A tyrosine on a loop of the target, with an isoleucine right beside it, is the most distinctive residue of this site. The target is a winged helix-turn-helix transcriptional regulator from Chloroflexota, and the binder is a helical miniprotein of 63 residues. Nothing here rests on binding measurements: every structure and outcome is a prediction.

Target sequence: MDNLTQALLRIGQATRTIALDEARAVGLTPVQAQTLLFVSNTKSFATTVRQLAATLGATNASTVGVIDALVAKGLLRREPGEHDRRITLLRLTAEGQQACKRLGQWGHQLQAALQQLTAEQRQALESGLGAVIWSLRTSGHLTVAEPCRGCIYFAEDAAPGQPEPHYCRLIQQFLPEEEARKDCPEHTPPDQAGTPHRLARDDVDPDVRNG

Starting binder: MTKEEMKEKFKQLKNWQEVRAFFLQYYDENKSDLESPESLFFQELTREYFFKFYGDIYGDDNQ

The two are predicted to dock like this:
Amino acid sequence: MDNLTQALLRIGQATRTIALDEARAVGLTPVQAQTLLFVSNTKSFATTVRQLAATLGATNASTVGVIDALVAKGLLRREPGEHDRRITLLRLTAEGQQACKRLGQWGHQLQAALQQLTAEQRQALESGLGAVIWSLRTSGHLTVAEPCRGCIYFAEDAAPGQPEPHYCRLIQQFLPEEEARKDCPEHTPPDQAGTPHRLARDDVDPDVRNG
Amino acid sequence: MTKEEMKEKFKQLKNWQEVRAFFLQYYDENKSDLESPESLFFQELTREYFFKFYGDIYGDDNQ
């Protein structure tokens, strides 16, 4: 109804429509494109067959079929887990990385548009979107897979000036900025377990607090 | 908490959710000094048990 809500909905619809067109332009089905983007945008330790199936909302068997097609196209490959060879991890080939670049052109256009903002406008937008995302996460409308920032395991800039300046305490690896921006299903914010009071819960339930 | 007390508590944990909860408690109590030798040892145990339980959940059925 208001202008901000309409703007967010219009951007969301454009993103969906362009993503479907981008998949067709590179000769992929929507689920194949979604699979490549999952592997591209998910932390390296978590690109498992089972995590992909959950992301697609599909059976493991259907998911294996999608993976097999992409492997046959030379876009994807399998490798055993570094810490447990029972796990199969999915990786992009060089050709898969190029396909993902073509699939992500709308994201680059959005990034360029955001760079046109003043620093004050960008900070205000980040703050406002952060509050909205927090609200949607609390109400259960957003999933838990998020980048490293805000995670209790993340040590930002632990090795300043290095190519991999960040550190993840969970997997005990230094990370480049690119990895730190990928989605992590194990992302753990500090306030979920240690906060005795949740602001939204107490304020939203008037029957509990109308005393 | 000593190294032996940490080891004993980790041995009692049954799944990743319990390991995560134990780390969150430790983090909340020790977040001003996560680089001490004791904290680094605790973090190493967390990593060990995370990958142990992660393989149980996400390992291939064909093995």
């Amino acid at each position: 109804m208001d202008n901000l809500t309409q703007a967010l909905l219009r951007i969301g619809q454009a993103t969906r429509t362009i993503a479907l067109d981008e998949a067709r332009a590179v000769g992929l089905t929507p689920v194949q494109a979604q699979t490549l983007l999952f592997v591209s945008n998910t932390k390296s330790f978590a690109t498992t067959v089972r995590q992909l199936a959950a992301t697609l909302g599909a059976t493991n068997a259907s998911t294996v079929g999608v993976i097999d097609a992409l492997v046959a196209k030379g876009l994807l490959r399998r490798e055993p887990g570094e810490h447990d060879r029972r796990i199969t991890l999915l990786r992009l080939t060089a050709e898969g990385q190029q396909a993902c670049k073509r699939l992500g052109q709308w994201g680059h256009q959005l990034q360029a548009a955001l760079q046109q903002l003043t620093a004050e406008q960008r900070q205000a937008l980040e703050s406002g979107l952060g509050a909205v995302i927090w609200s949607l996460r609390t109400s259960g409308h957003l999933t838990v897979a998020e980048p490293c920032r805000g995670c209790i395991y993340f040590a930002e800039d632990a090795a300043p000036g290095q190519p991999e300046p960040h550190y993840c305490r969970l997997i005990q690896q230094f990370l480049p900025e690119e990895e730190a921006r990928k989605d992590c299903p194990e992302h753990t914010p500090p306030d979920q377990a240690g906060t005795p009071h949740r602001l939204a819960r107490d304020d939203v339930d008037p029957d509990v607090r109308n005393g | 908490m000593t190294k032996e007390e940490m080891k004993e508590k980790f041995k009692q944990l049954k799944n990743w959710q319990e390991v995560r909860a134990f780390f969150l408690q430790y983090y909340d109590e020790n977040k001003s000094d996560l680089e001490s030798p004791e904290s680094l040892f605790f973090q190493e145990l967390t990593r060990e048990y995370f990958f142990k339980f992660y393989g149980d959940i996400y390992g291939d059925d064909n093995q």

Each variant makes one or more substitutions in the incumbent, the best binder so far.

Q: Phe50, on the binder's third helix, rests against the target's Phe45, Leu170 and Glu186. What comes of changing phenylalanine 50 to lysine?

A: The variant scores far below the incumbent, and it cannot be placed on the target with confidence. Lysine could in principle pair with Glu186, but a charged group is probably a poor substitute for a ring next to the nonpolar Phe45 and Leu170.

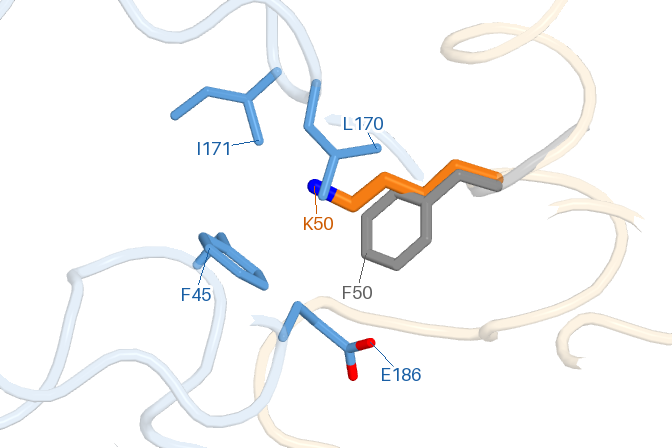
Phenylalanine 50 to lysine, overlaid on the earlier design's pose, with the old side chain gray, the new one orange, and target residues Phe45, Leu170, Ile171 and Glu186 blue. In every panel, a dashed line is a polar contact in that particular model; the text follows the consensus of the predictions, so the two can differ.

Q: Arg20, on the binder's second helix, lies against the target's Thr188 and hydrogen-bonds to it. How does arginine 20 to glutamate fare?

A: It scores below the incumbent, and no reliable pose emerges. The reversed charge may be unwelcome near the target's Glu186.

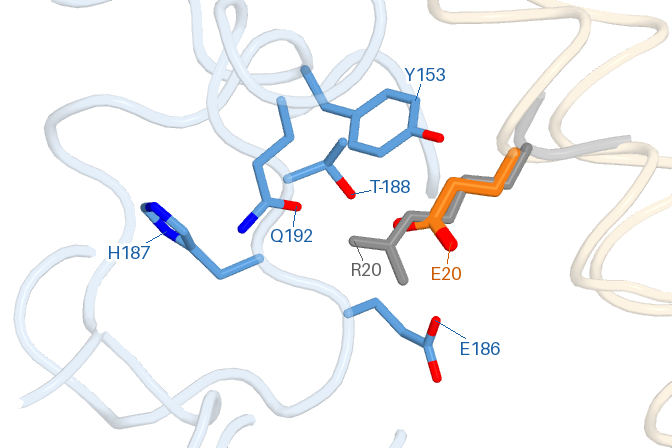
Arginine 20 to glutamate, overlaid on the earlier pose, with target residues Tyr153, Glu186 and Thr188.

Q: Gln43, on the binder's third helix, touches the target's Arg169 and makes a backbone hydrogen bond to its Gln172. What about glutamine 43 to serine?

A: This variant scores above the incumbent and replaces it. Ser43 keeps the backbone bond and lets go of Arg169 as the pose shifts. The binder's Tyr54 gains a hydrogen bond to the backbone of target Phe45 and contact with target Asp84, while the binder's Tyr58 also reaches Phe45. Polar links from the binder's Arg20, Arg47 and Asp56 are lost. The benefit may come from reseating the aromatic rings more than from serine itself.

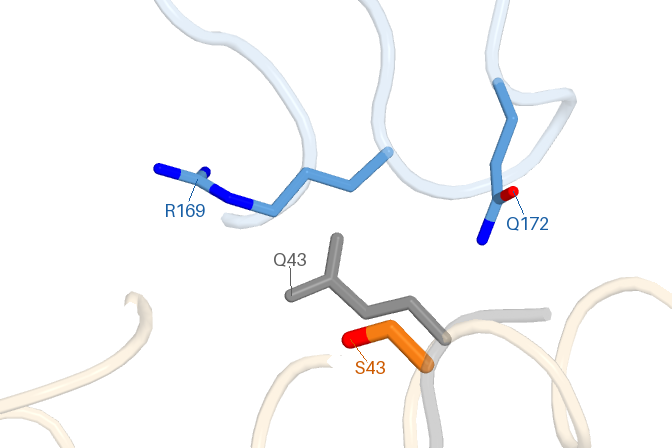
Glutamine 43 to serine, with target residues Arg169 and Gln172.

Q: At the binder's tail, Gln63 now only grazes the target's Asn60. What follows from glutamine 63 to serine?

A: The variant scores about level with the incumbent, so Gln63 stays. Serine finds no lasting contact, suggesting that this terminal side chain contributes little.

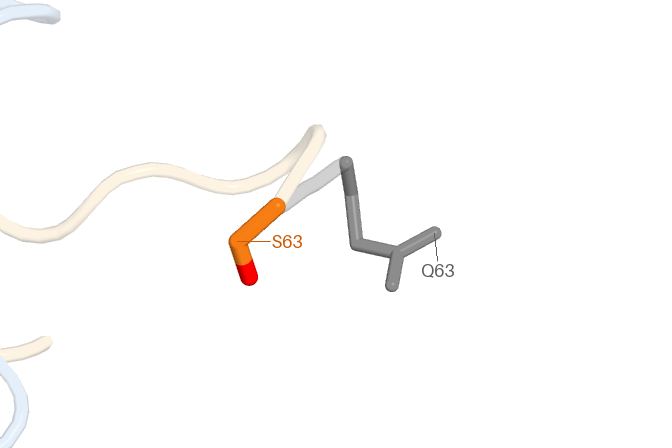
Glutamine 63 to serine, with the old binder overlaid on the new pose and no target residue near enough to draw.

Q: Phe23, on the binder's second helix, sits against the target's Ile152 and Tyr153. Where does phenylalanine 23 to glutamate land?

A: It scores far below the incumbent, with no dependable placement on the target. A carboxylate is costly to strip of water and probably cannot stand in for a ring on this largely nonpolar patch.

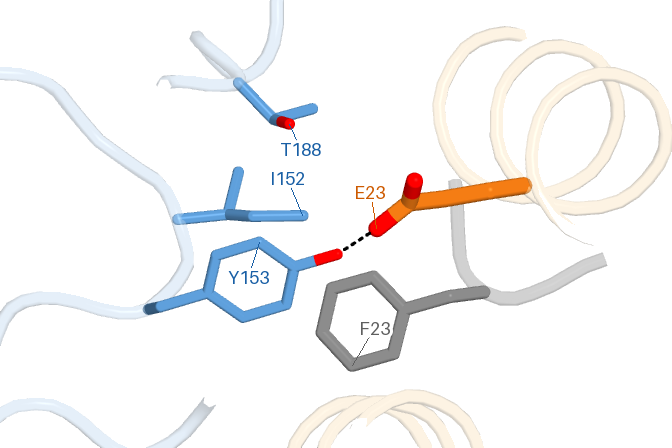
Phenylalanine 23 to glutamate, with target residues Ile152, Tyr153 and Thr188.

Q: The binder's Thr46 brushes target Leu170, its Phe51 lies on target His83 and Ile171, and its Gly59 backbone hydrogen-bonds to target Arg50. What happens with threonine 46 to methionine, phenylalanine 51 to leucine and glycine 59 to glutamate together?

A: The combination scores far below the incumbent. Its pose is too uncertain to read, and this variant alone cannot tell us which substitution is responsible.

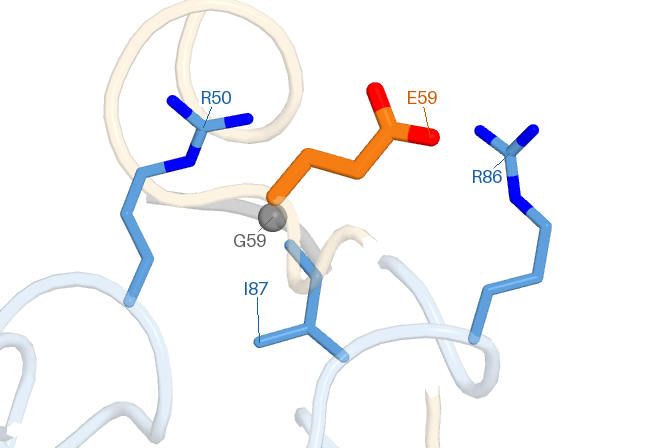
Glycine 59 to glutamate, with target residues Arg50, Arg86 and Ile87.

Q: And phenylalanine 51 to leucine alone, where the binder's third helix meets the target's His83 and Ile171?

A: This too scores far below the incumbent. Leu51 holds no steady contact, so being hydrophobic seems insufficient without the reach and flat face of a ring. That could account for the preceding result, though it does not clear the other two substitutions.

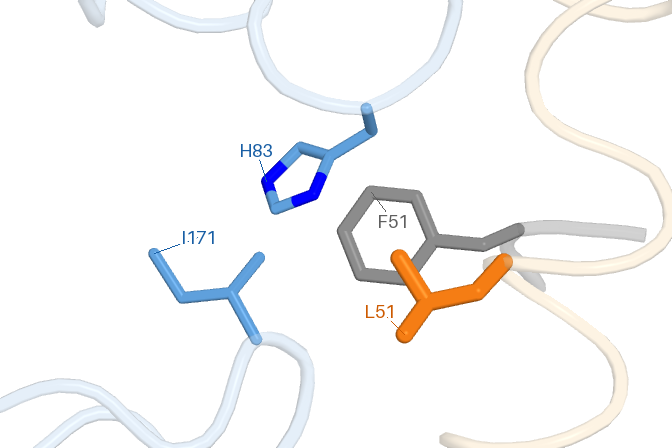
Phenylalanine 51 to leucine, with target residues His83 and Ile171.

Q: Thr46, on the binder's third helix, still just brushes the target's Leu170. What does threonine 46 to histidine do?

A: The variant scores above the incumbent, and His46 is carried forward with Ser43. The histidine settles against the target's Tyr153, while the binder's Arg47 loses contact with Leu170. The larger, aromatic side chain probably bridges a gap that threonine cannot.

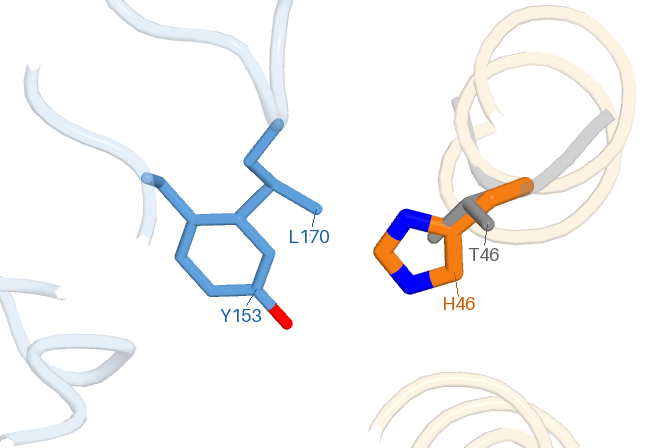
Threonine 46 to histidine, with target residues Tyr153 and Leu170.

Q: In this incumbent, the binder's Arg20 again hydrogen-bonds to the target's Thr188. How does arginine 20 to glutamine compare?

A: The two score about the same, and Arg20 remains. Gln20 bonds to the target's Tyr153 instead. A neutral polar side chain apparently can trade one partner for another at a position where glutamate fares poorly.

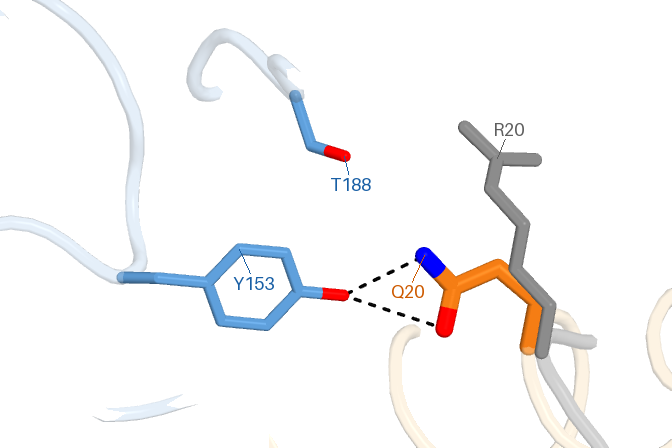
Arginine 20 to glutamine, with target residues Tyr153 and Thr188.

Q: Leu40, early in the binder's third helix, has no stable contact with the target. What is the effect of leucine 40 to lysine?

A: It scores roughly even with the incumbent and is not kept. Lys40 also stays clear of the target, which may explain the indifference.

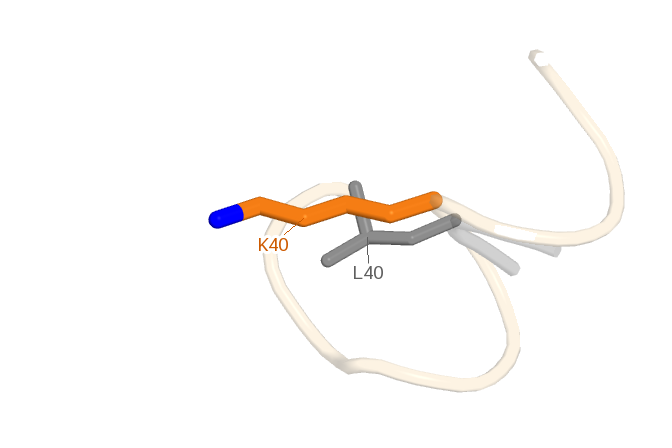
Leucine 40 to lysine, with no target residue near enough to draw.

Q: The binder's Arg20 bonds to target Thr188, and its Leu24 touches target Ala193. Its Tyr54 nestles among the target's Phe45, His83, Asp84 and Ile87, bonding to the Phe45 backbone. What of arginine 20 to methionine, leucine 24 to histidine and tyrosine 54 to isoleucine?

A: Together they score far below the incumbent. In a shifted pose, Met20 meets target Leu170, His24 meets target His197, and Ile54 retains only Ile87. The binder's Trp16 also loses its hydrogen bond to target Glu186. Removing the tyrosine's ring and hydroxyl is a plausible cause, but no variant isolates it.

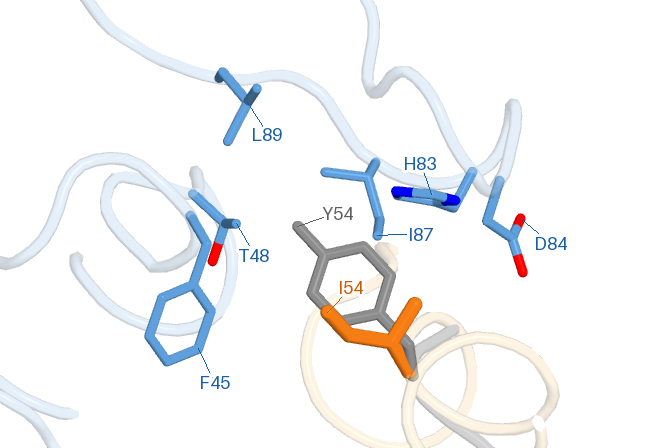
Tyrosine 54 to isoleucine, with target residues Phe45, His83, Asp84 and Ile87.

Q: The binder's Ser43 and Ile57 make backbone hydrogen bonds to target Gln172 and Arg50 respectively, and its Phe51 lies on target His83 and Ile171. How do serine 43 to glutamine, phenylalanine 51 to tyrosine and isoleucine 57 to methionine fare together?

A: The variant scores above the incumbent, and all three are carried forward, returning position 43 to its starting residue. Gln43 keeps the backbone bond, Tyr51 keeps a ring on His83, and Met57 only skims the target's Arg50, Gln51 and Glu186. As the pose shifts, the binder's His46 gains a hydrogen bond to target Tyr153, its Arg20 leans on target Thr188, and its Leu24 reaches target Ile152. These gains may outweigh the packing lost at target Ile171 and Asp84, but no single substitution can take the credit.

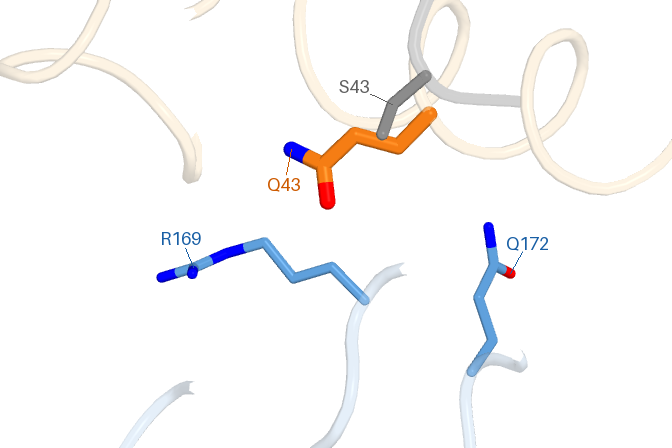
Serine 43 to glutamine, with target residues Arg169 and Gln172.

Q: The binder's Leu40 still has no steady partner on the target. What does leucine 40 to lysine do in this incumbent?

A: This time it scores below. Lys40 makes no lasting contact either, yet the pose moves, and the binder's Tyr54 loses its bond to the target's Phe45 backbone while other contacts come and go. Contacts at position 40 do not explain the result, but it shows that a substitution's effect can depend on its background.

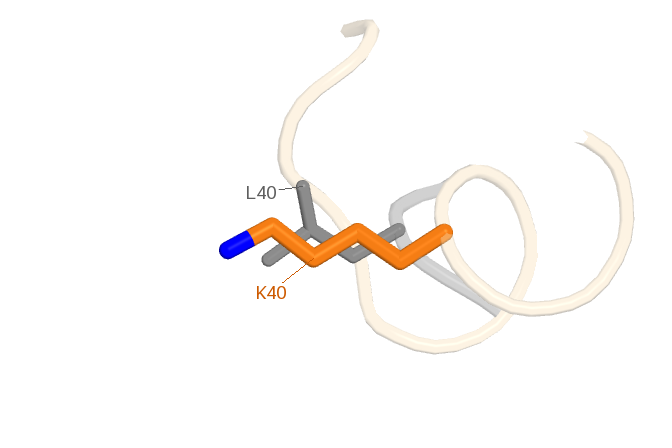
Leucine 40 to lysine, with no target residue in drawing range.

Q: The binder's Leu24 touches target Ile152 and Thr188, while the backbones of its Gly59 and Asp60 bond to target Arg50 and Arg86 respectively. What results from leucine 24 to tyrosine, glycine 59 to glutamine and aspartate 60 to leucine?

A: The set scores far below the incumbent. In an altered pose, Tyr24 lies on the target's Ile152, Pro190 and Ala193 and bonds to the Pro190 backbone. Gln59 bonds to Arg86, and Leu60 touches the target's Val49 and Asn60. New contacts are no guarantee of improvement: losing the tail's backbone bonds may cost more, though the three effects cannot be separated.

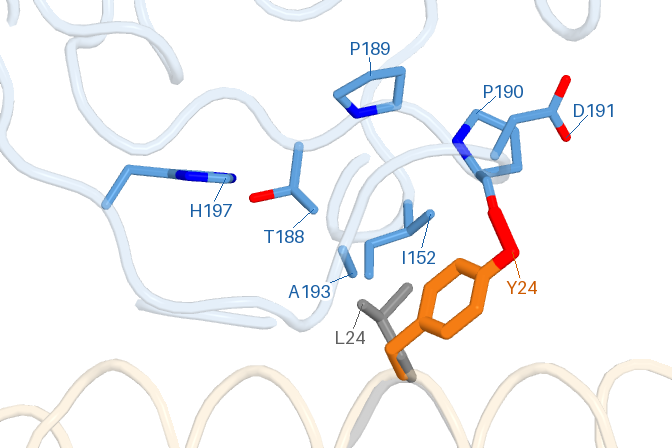
Leucine 24 to tyrosine, with target residues Ile152, Thr188, Pro190 and Ala193.

Q: The binder's Phe23 continues to rest on the target's Ile152 and Tyr153. How about phenylalanine 23 to serine?

A: The variant scores far below the incumbent. Ser23 makes no steady contact, the pose shifts, and the binder's His46 loses its bond to Tyr153. Since both serine and glutamate fare badly here, the missing ring is a likelier explanation than charge alone.

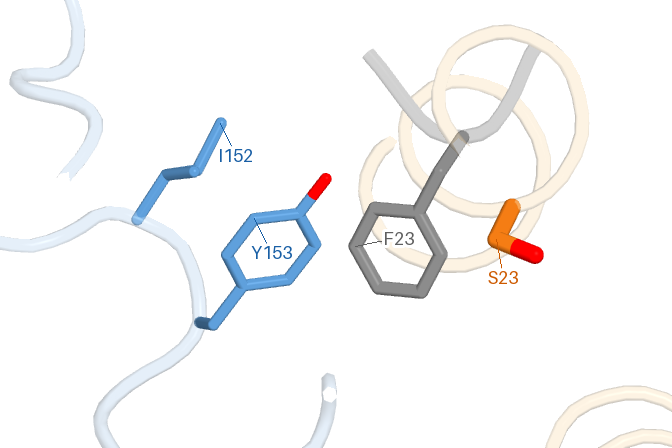
Phenylalanine 23 to serine, with target residues Ile152 and Tyr153.

Q: Gln25, on the binder's second helix, has no consistent target contact. What comes of glutamine 25 to tryptophan?

A: It scores on a par with the incumbent and is not adopted. Trp25 merely grazes the target's Arg198 and Arg209, probably too lightly to matter.

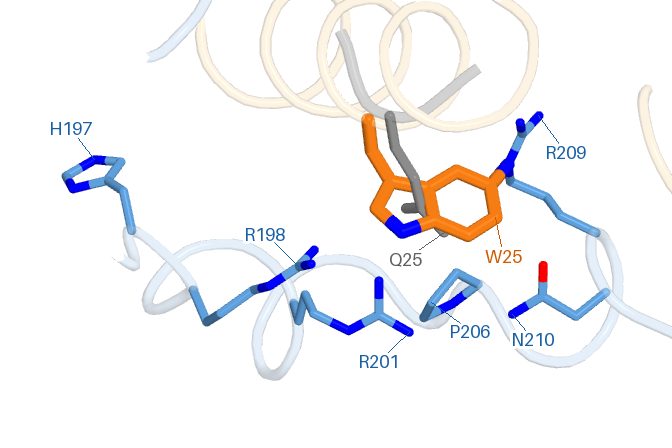
Glutamine 25 to tryptophan, with target residues His197, Arg198 and Arg209.

The best design overall carries threonine 46 to histidine, phenylalanine 51 to tyrosine and isoleucine 57 to methionine. It scores far above the start, and its interface is predicted with confidence.

Final binder: MTKEEMKEKFKQLKNWQEVRAFFLQYYDENKSDLESPESLFFQELHREYFYKFYGDMYGDDNQ

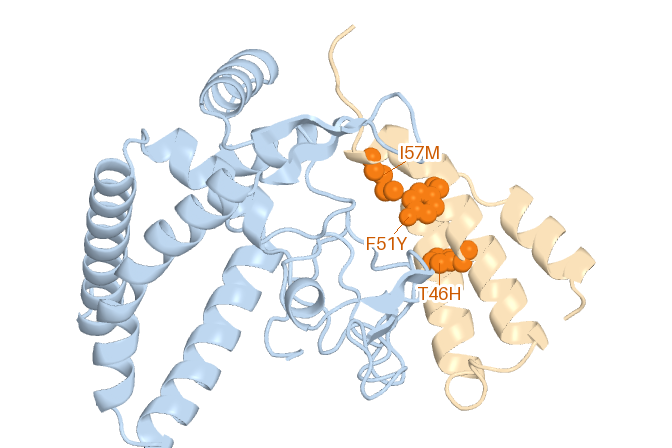
The whole final complex, with the target pale blue, the binder pale orange and the side chains that differ from the start as orange spheres.

Against this target, the predictions favor a binder that presents aromatic rings from two helices. They favor phenylalanine at binder position 23 against target Ile152 and Tyr153, histidine at 46 to pack and hydrogen-bond with that same tyrosine, and phenylalanine at 50 against target Phe45 and Leu170. Binder position 51 appears to need a ring, phenylalanine or tyrosine, to reach target His83. Tyrosine at 54 also looks valuable, although that evidence is less direct.

Around this core, the predictions favor arginine or glutamine at binder position 20. The best design also keeps its Trp16 on target Leu170 and Glu186, and its tail backbone bonded to target Arg50 and Arg86. The predictions argue against replacing the core rings with charged, small or aliphatic side chains, against glutamate at position 20, and against assuming that a substitution away from the interface stays harmless once the rest of the binder changes.